Substitutions in a minibinder against a songbird serine/threonine kinase

The target is a non-specific serine/threonine protein kinase from Passeriformes, possibly a single domain of it.

Target sequence: MDWDWVAIKKIDLQEVSEKQRIVNEIMIMKRNRSPCVVTYLDSYLVHEELWLVMEYMDGGTLSAVIRETPMTEDEIATVSRECLQGLDFLHSNHVVHRDVKSINILLRTDGSVKLADFGLSAQLTPEQSRRSSVIGTAWWMAPEVVKGQPYGPKVDIWSFGIVGIEMVEQEVPYQNASPVSVQLLTATKGAPELRRPKFLSPLLRDFLSCCLQRDEARRCSAKELLQSTEATALSALAPSAPGEEAKEEPKEGNYCLIPAVVTAQLEYSKPGLNG

Starting minibinder: SGIEEVVIPPISDDLRESKAITLGESNVIRFTDFSEEDEERLRALLEKDGVNLSEDEFQEFIGKR

Backbone model:
Amino acid sequence: MDWDWVAIKKIDLQEVSEKQRIVNEIMIMKRNRSPCVVTYLDSYLVHEELWLVMEYMDGGTLSAVIRETPMTEDEIATVSRECLQGLDFLHSNHVVHRDVKSINILLRTDGSVKLADFGLSAQLTPEQSRRSSVIGTAWWMAPEVVKGQPYGPKVDIWSFGIVGIEMVEQEVPYQNASPVSVQLLTATKGAPELRRPKFLSPLLRDFLSCCLQRDEARRCSAKELLQSTEATALSALAPSAPGEEAKEEPKEGNYCLIPAVVTAQLEYSKPGLNG
Amino acid sequence: SGIEEVVIPPISDDLRESKAITLGESNVIRFTDFSEEDEERLRALLEKDGVNLSEDEFQEFIGKR
Repeated sequence: MDWDWVAIKKIDLQEVSEKQRIVNEIMIMKRNRSPCVVTYLDSYLVHEELWLVMEYMDGGTLSAVIRETPMTEDEIATVSRECLQGLDFLHSNHVVHRDVKSINILLRTDGSVKLADFGLSAQLTPEQSRRSSVIGTAWWMAPEVVKGQPYGPKVDIWSFGIVGIEMVEQEVPYQNASPVSVQLLTATKGAPELRRPKFLSPLLRDFLSCCLQRDEARRCSAKELLQSTEATALSALAPSAPGEEAKEEPKEGNYCLIPAVVTAQLEYSKPGLNG
Repeated sequence: SGIEEVVIPPISDDLRESKAITLGESNVIRFTDFSEEDEERLRALLEKDGVNLSEDEFQEFIGKR
């Protein structure tokens, strides 16, 4: 139990609709503890409110960072490695997040990057290894989701590809379009075009292309992306303990660049309510 | 919406070790400490919106399984 700061989601059970999402969030978080996933701490009933207690992420959202400052490719690489480790963990446990977007990626000043908000997540089983519900946030939805086709964990890889564009361009593709228009564009045109692709390194362009394959079968998994040339370059840039044994799992490292990104964000914005 | 998120600053070790005291609420009931009445009350609140957990699912949800 961490004695430091905690975040509490207070849920008025008489007002909130879709209480199944709340139950789902708690169950997914309890079952899937990882350094790359925001930690569930406890739950309380306070009168008619459910209080979900979680670790506090003191660096805010990636969305806020993207809005306030341009990210360098080194910073993008560091964030991407951590997020893919989280997705690989979830997908290896047959969990699909289904709502990956920059506002659900949280930061700590110690350099940690963690996935949050599991209310829309699905636990896959051998009996039901795919889903077809149209679930998520329009701008980040994979083509197969928008089309109501059977899908699996790689929908999260597409959504992370869209987060990659957010980090590069500081806005989501089709930001001013309606949710219906965005879904139609995704279904008919596939991957959005980058505004200035020649200003990106070949490695970063290739990484985004691997995430944003329209055909799920051709889209990379989180594990494949961690092993790719972009992930290899990301690993070379990220601090690691020299001489670690081959059997040690990668740990969340102390990434100097992530604290700098969080610090710049706090200097531009006053601390505010989590959104 | 019915959902509010708050952040709680560092609290002394003495207060943190008692979760009810740490949150400063005498009516704060930790899920794992539920009486049968508490379980019935939470289940009723969930059932209003059609969330019907089996007994095994409910016990896992409150952390007693």

All structures and outcomes here were predicted by computer, and none was measured.

1. The first substitution in the binder was p.Leu42Ala. Leu42, in its second helix, rested against Leu45 on a target strand. The change was computed to be unfavorable relative to the starting design, which remained the current lead. The variant could not be placed on the target with confidence, so there were no new contacts to read. Alanine lacks leucine's branched end, and the shortening may have left a gap at the interface or weakened the binder's own core.

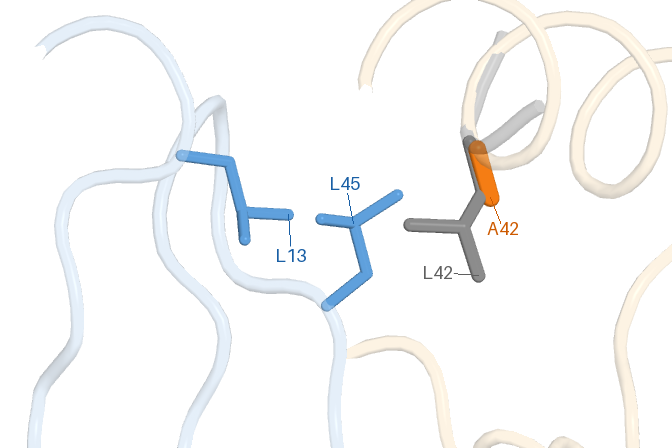
The p.Leu42Ala site, with the old side chain in gray, the new one in orange and target residues Leu13 and Leu45 in blue. Each close-up shows one of several predicted models, with close polar atoms joined by dashes; the text goes by what most predictions agree on, which may be fewer bonds.

2. This trial combined p.Leu53Val + p.Ile62Tyr. The binder's loop residue Leu53 lay against Val23 on a target helix, while Ile62, in the binder's third helix, only grazed target Lys30. The pair was computed to be strongly unfavorable and was dropped. No reliable binding arrangement emerged. Valine may have been too short to reach target Val23, or tyrosine too bulky for its surroundings, but the two effects could not be separated.

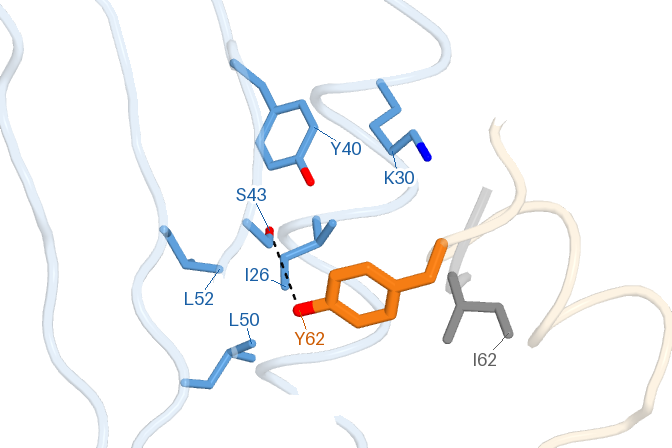
The p.Ile62Tyr substitution among target Ile26, Lys30, Tyr40, Ser43, Leu50 and Leu52.

3. Next came p.Val7Phe + p.Arg30Met. Val7, on the binder's first strand, touched target Trp5 and Tyr56. Arg30, in a binder loop, lay against target Tyr44 and Asp42 and formed a salt bridge with the latter. The result was computed to be highly unfavorable, and the current lead stood. Again the position of the binder was uncertain. Methionine cannot form a salt bridge, and a phenyl ring needs much more room than valine, so either substitution could have been responsible.

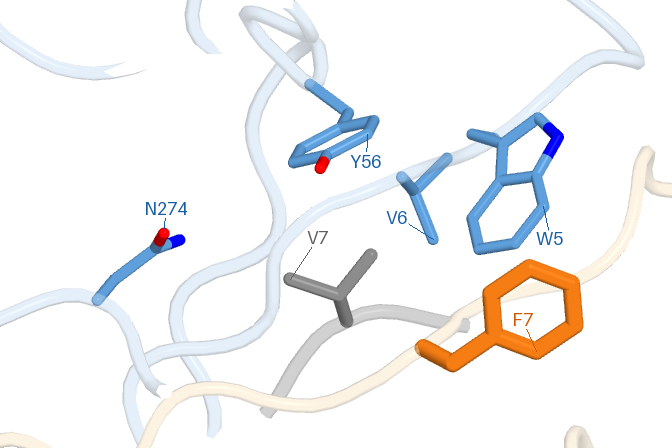
The p.Val7Phe substitution, overlaid on the earlier design's pose, with target Trp5, Val6, Tyr56 and Asn274.

4. The substitution p.Asp49Asn removed a charge from the binder's second helix, where Asp49 had formed a salt bridge with target Lys19. It was computed to be roughly neutral and was not kept. Asn49 still touched target Lys19, reached target Leu13 and Gln14, and hydrogen-bonded to the Gln14 backbone. Elsewhere, binder Glu25 gained a hydrogen bond to target His47, and binder Lys48 paired with target Glu48. Against that, binder Leu46 lost contact with target Lys19 and Val23, and binder Val51 with target Gln20. The gains and losses appeared to cancel, suggesting that the original salt bridge was replaceable.

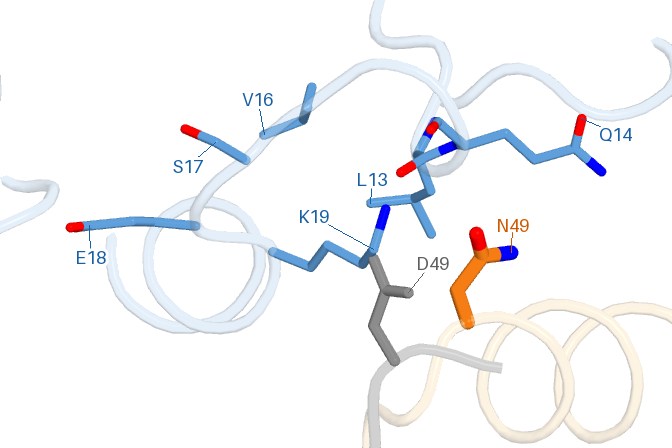
The p.Asp49Asn substitution beside target Leu13, Gln14, Val16, Ser17, Glu18 and Lys19.

5. With p.Phe31Trp, a ring in a binder loop was enlarged. Phe31 sat against target Ser43, Tyr44, Leu45 and Leu50, and its backbone hydrogen-bonded to that of Ser43. This was computed to be very unfavorable, leaving the current lead unchanged. The prediction gave no trustworthy placement for the variant. Phenylalanine probably filled this site closely, with little space for tryptophan's larger double ring.

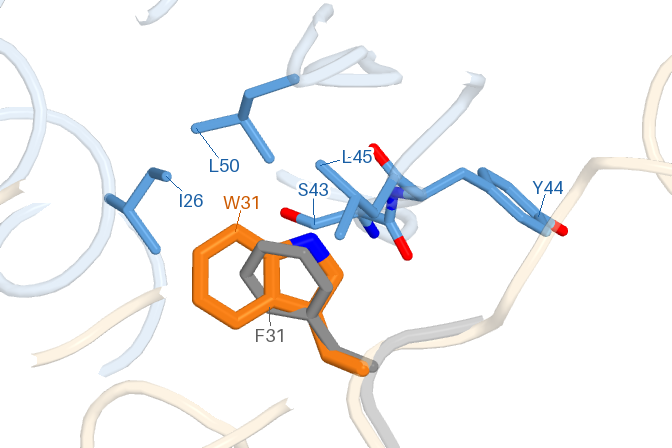
The p.Phe31Trp substitution with target Ile26, Ser43, Tyr44, Leu45 and Leu50.

6. The substitution p.Pro10Leu fell in the loop just after the binder's first strand, where the proline touched target Trp5. It was computed to be favorable, and the variant became the current lead. Leu10 lay against target Val6 and formed a backbone hydrogen bond with target Asp4, while binder Leu15 gained contact with target Tyr44. Proline has no backbone NH to donate and restricts the chain's shape. Replacing it probably let the existing strand pairing run further along the target, with leucine adding nonpolar contact.

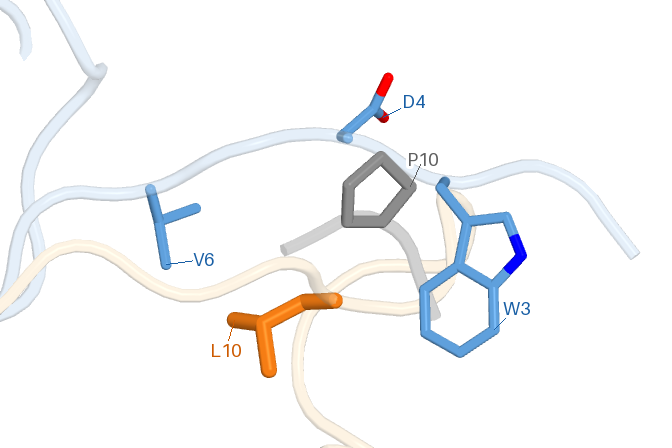
The p.Pro10Leu substitution, with the old binder overlaid on the new pose, near target Trp3, Asp4 and Val6.

7. Two acidic binder residues were changed in p.Glu5Arg + p.Asp49Glu. In the current lead, Glu5 on the first strand rested against target Lys9, and Asp49 held its salt bridge to target Lys19. The combination was computed to be strongly unfavorable and was discarded. The binder shifted, Arg5 sat close to the like charge of target Lys9, and Glu49 only brushed target Val16 and Lys19. Binder Ile3, Arg41 and Leu46 also lost their respective contacts with target Val16, Leu45 and Lys19. Charge repulsion was a plausible cause, especially as trial 4 had tolerated losing the salt bridge, but the longer glutamate may also have fitted poorly.

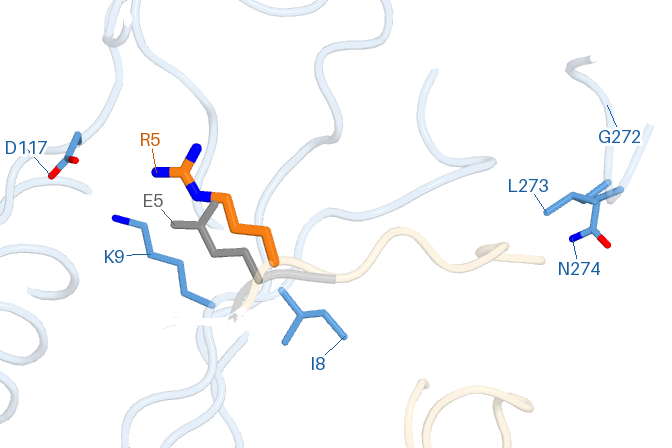
The p.Glu5Arg substitution with target Ile8, Lys9, Asp117, Gly272, Leu273 and Asn274.

8. Near the start of the binder's first strand, p.Ile3Met replaced a side chain that touched target Lys9, Ile11 and Val16. The computed effect was essentially neutral, so isoleucine stayed. Met3 touched the same residues, and binder Asn27 gained a backbone hydrogen bond with target His47. The site seemed to accept either a branched or a flexible nonpolar side chain of about this size.

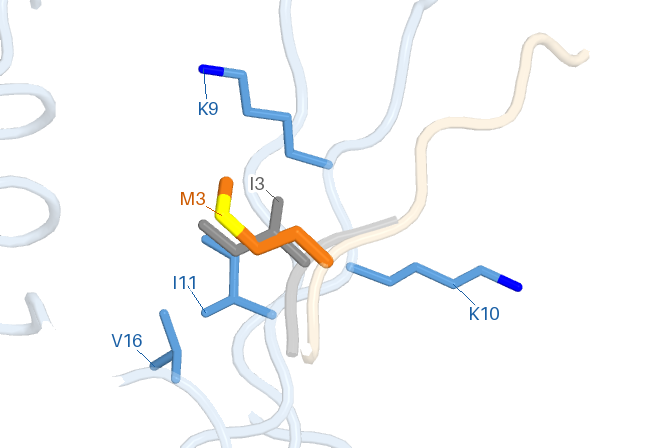
The p.Ile3Met substitution next to target Lys9, Lys10, Ile11 and Val16.

9. The substitution p.Leu45Phe altered the binder's second helix where it met target Leu13 and Glu48. It was computed to make little difference and was not carried forward. Phe45 kept both contacts, but binder Arg41 and Leu42 no longer lay against the target's Leu45. The ring apparently fitted, though any benefit from its size may have been offset by those losses.

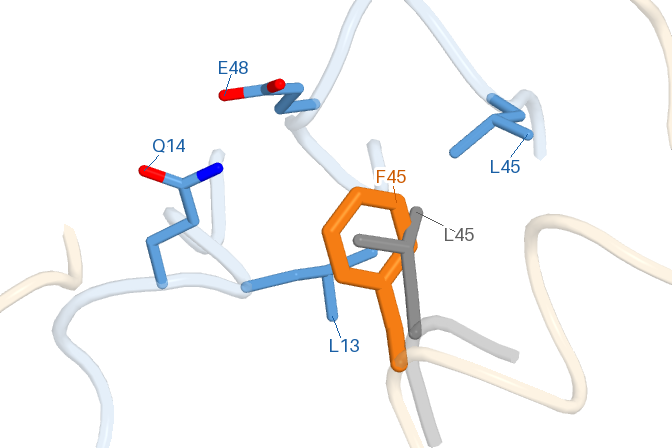
The binder's p.Leu45Phe substitution with target Leu13, Gln14, Leu45 and Glu48.

10. This trial paired p.Glu5Ile + p.Phe34Leu. Binder Glu5 touched target Lys9, and the binder's loop residue Phe34 touched target Leu45. Together they were computed to be favorable, and both entered the current lead. Each new residue kept its predecessor's partner, while binder Leu15 lost contact with target Tyr44, so the contacts did not explain the gain. Isoleucine favors strands and can lie along the hydrocarbon part of a lysine without the repulsion expected from arginine. Leucine might equally have fitted better at position 34, and neither substitution was tested alone.

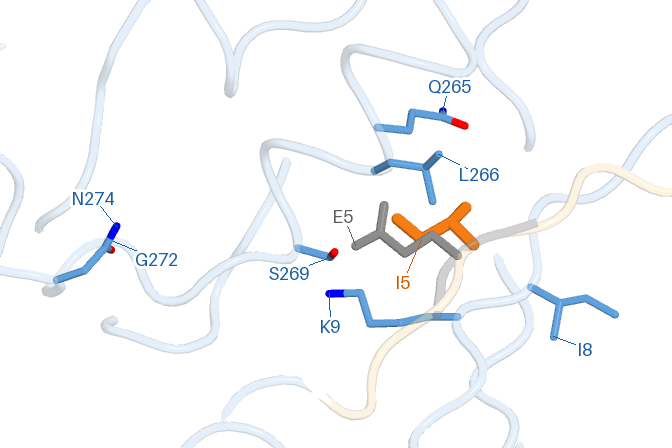
The p.Glu5Ile substitution with target Ile8, Lys9, Gln265, Leu266, Ser269, Gly272 and Asn274.

11. In the binder's third helix, p.Glu60Met replaced a residue that touched target Met27, formed a salt bridge with target Arg31 and hydrogen-bonded through its backbone to target Lys30. The change was computed to be about neutral, and the current lead was retained. Met60 kept only the backbone bond. The glutamate side chain therefore seemed to contribute little, perhaps because a salt bridge near the surface competes with water.

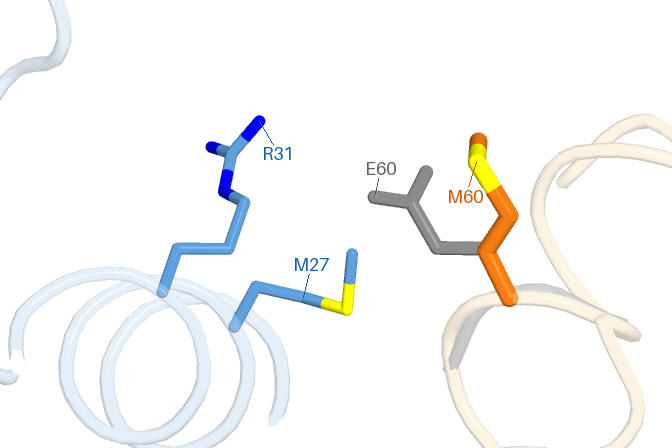
The p.Glu60Met substitution beside target Met27 and Arg31.

12. The substitution p.Phe61Tyr added a hydroxyl to the neighboring binder residue. Phe61 lay against Val23, Ile26 and Met27 on the target helix, with a backbone hydrogen bond to target Lys30. Tyrosine was computed to be strongly unfavorable and was rejected. It kept all the same partners, but the binder moved on the target, so the contacts alone did not account for the penalty. A likely explanation was that the hydroxyl needed extra room and a hydrogen-bonding partner, which this nonpolar patch was poorly suited to provide.

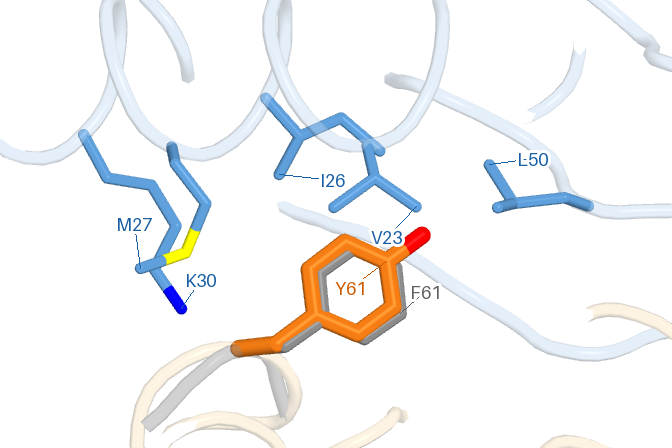
The p.Phe61Tyr substitution with target Val23, Ile26, Met27, Lys30 and Leu50.

13. With p.Glu25Asp, a binder loop residue that had no consistent target contact was shortened. The outcome was computed to be neutral, or close to it, and glutamate was kept. Asp25 had no consistent contact either, although binder Arg41 gained a salt bridge with target Glu48. Preserving the charge at a loosely engaged position probably changed too little to matter.

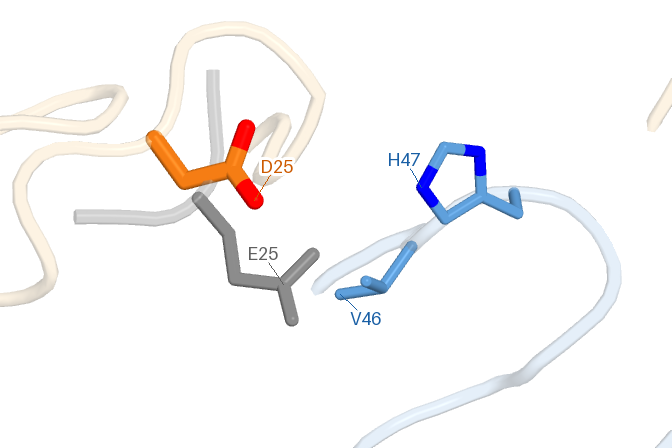
The p.Glu25Asp substitution near target Val46 and His47.

14. The pair p.Val7Leu + p.Glu60Asp revisited two binder positions. Val7 touched target Trp5 and Tyr56, while Glu60 engaged target Met27, Lys30 and Arg31. This variant was computed to be unfavorable and did not replace the current lead. The binder shifted, and Leu7 kept target Tyr56 but traded Trp5 for Ala7. Asp60 preserved all of glutamate's interactions. Binder Asp14 and Leu15 gained hydrogen bonds to target Tyr44, and Leu15 also reached target Ile8, showing that added contacts need not mean a better prediction. Since position 60 had tolerated methionine, suspicion fell on Leu7, which suits a strand less well than valine. Aspartate is a poor helix former, however, so it could not be cleared.

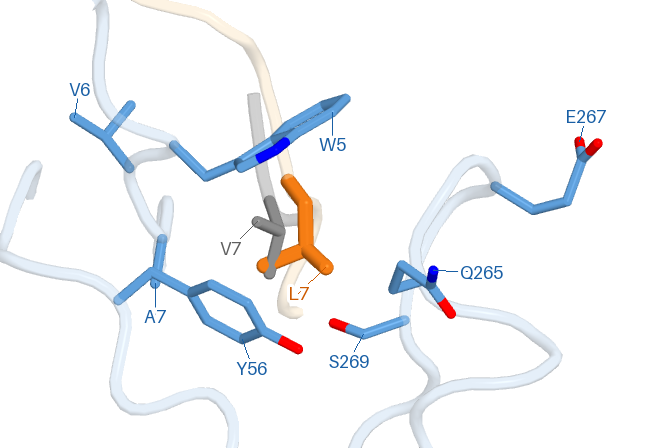
The p.Val7Leu substitution with target Trp5, Val6, Ala7, Tyr56, Gln265, Glu267 and Ser269.

15. The substitution p.Lys19Ile changed the binder's own Lys19, which sat in its first helix and made no lasting contact with the target. It was computed to be strongly favorable and gave a new current lead. Ile19 settled against target Ile8, Tyr44 and Trp51. Binder Leu15, a helical turn away, gained contacts with target Val6, Tyr44 and Val53, while binder Asn27 lost its contact with target His47. These strand residues of the target formed a hydrophobic surface where a charged lysine would be costly to bury. Isoleucine probably allowed that side of the helix to lie against it.

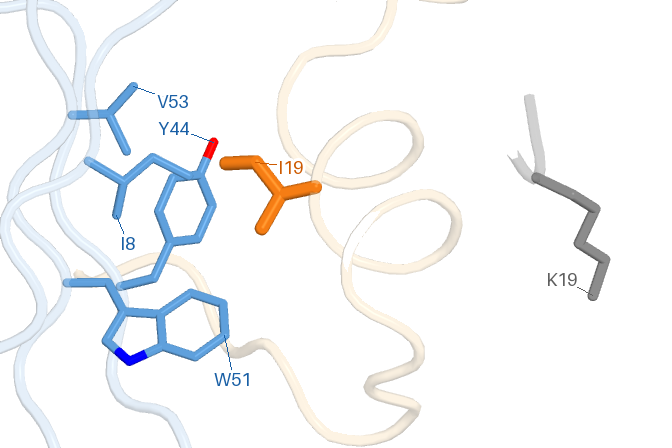
The binder's p.Lys19Ile substitution, with the old binder overlaid on the new pose, among target Ile8, Tyr44, Trp51 and Val53.

The best design overall came from trial 15 and carried p.Glu5Ile + p.Pro10Leu + p.Lys19Ile + p.Phe34Leu. It was computed to be much more favorable than the starting design, with a confidently predicted interface.

Final minibinder: SGIEIVVIPLISDDLRESIAITLGESNVIRFTDLSEEDEERLRALLEKDGVNLSEDEFQEFIGKR

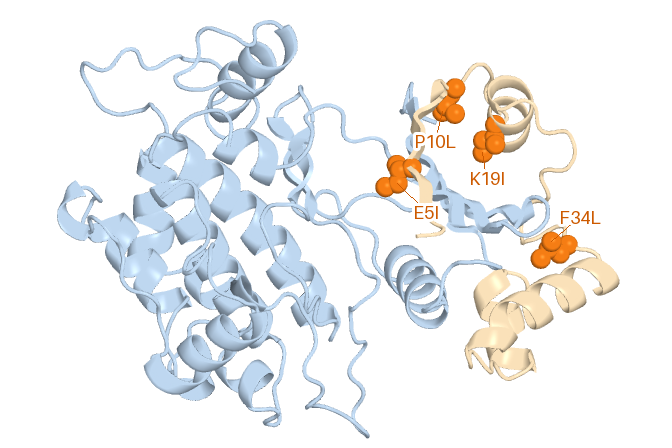
The whole final complex, with the target in pale blue, the binder in pale orange and the side chains that differ from the start as orange spheres.

For this target, the predictions favored a binder that paired backbone to backbone with the target's N-terminal segment and covered the nearby hydrophobic surfaces. Binder positions 2, 4, 6, 8 and 10 supplied the pairing, from target Asp12 back to Asp4, with leucine preferred to proline at position 10. Along that strand, isoleucine or methionine suited position 3, and the best design had isoleucine at 5 and valine at 7. The largest gain came from isoleucine at binder position 19, which joined Leu15 in covering target Val6, Ile8, Tyr44, Trp51 and Val53.

The predictions also favored keeping phenylalanine at binder position 31, against target Ser43 to Leu45 and Leu50, and at position 61, against target Val23, Ile26 and Met27. Leucines at binder positions 34 and 42 covered target Leu45. The salt bridges from binder positions 49 and 60 were each dispensable, position 45 accepted leucine or phenylalanine, and position 25 accepted either acidic residue when tested.

The clearest things to avoid were tryptophan at binder position 31, tyrosine at 61, alanine at 42 and lysine at 19. Evidence from paired substitutions was less certain, but it argued against a positive charge beside target Lys9, a larger residue at binder position 7, and casual changes to binder Arg30, Leu53 or Ile62.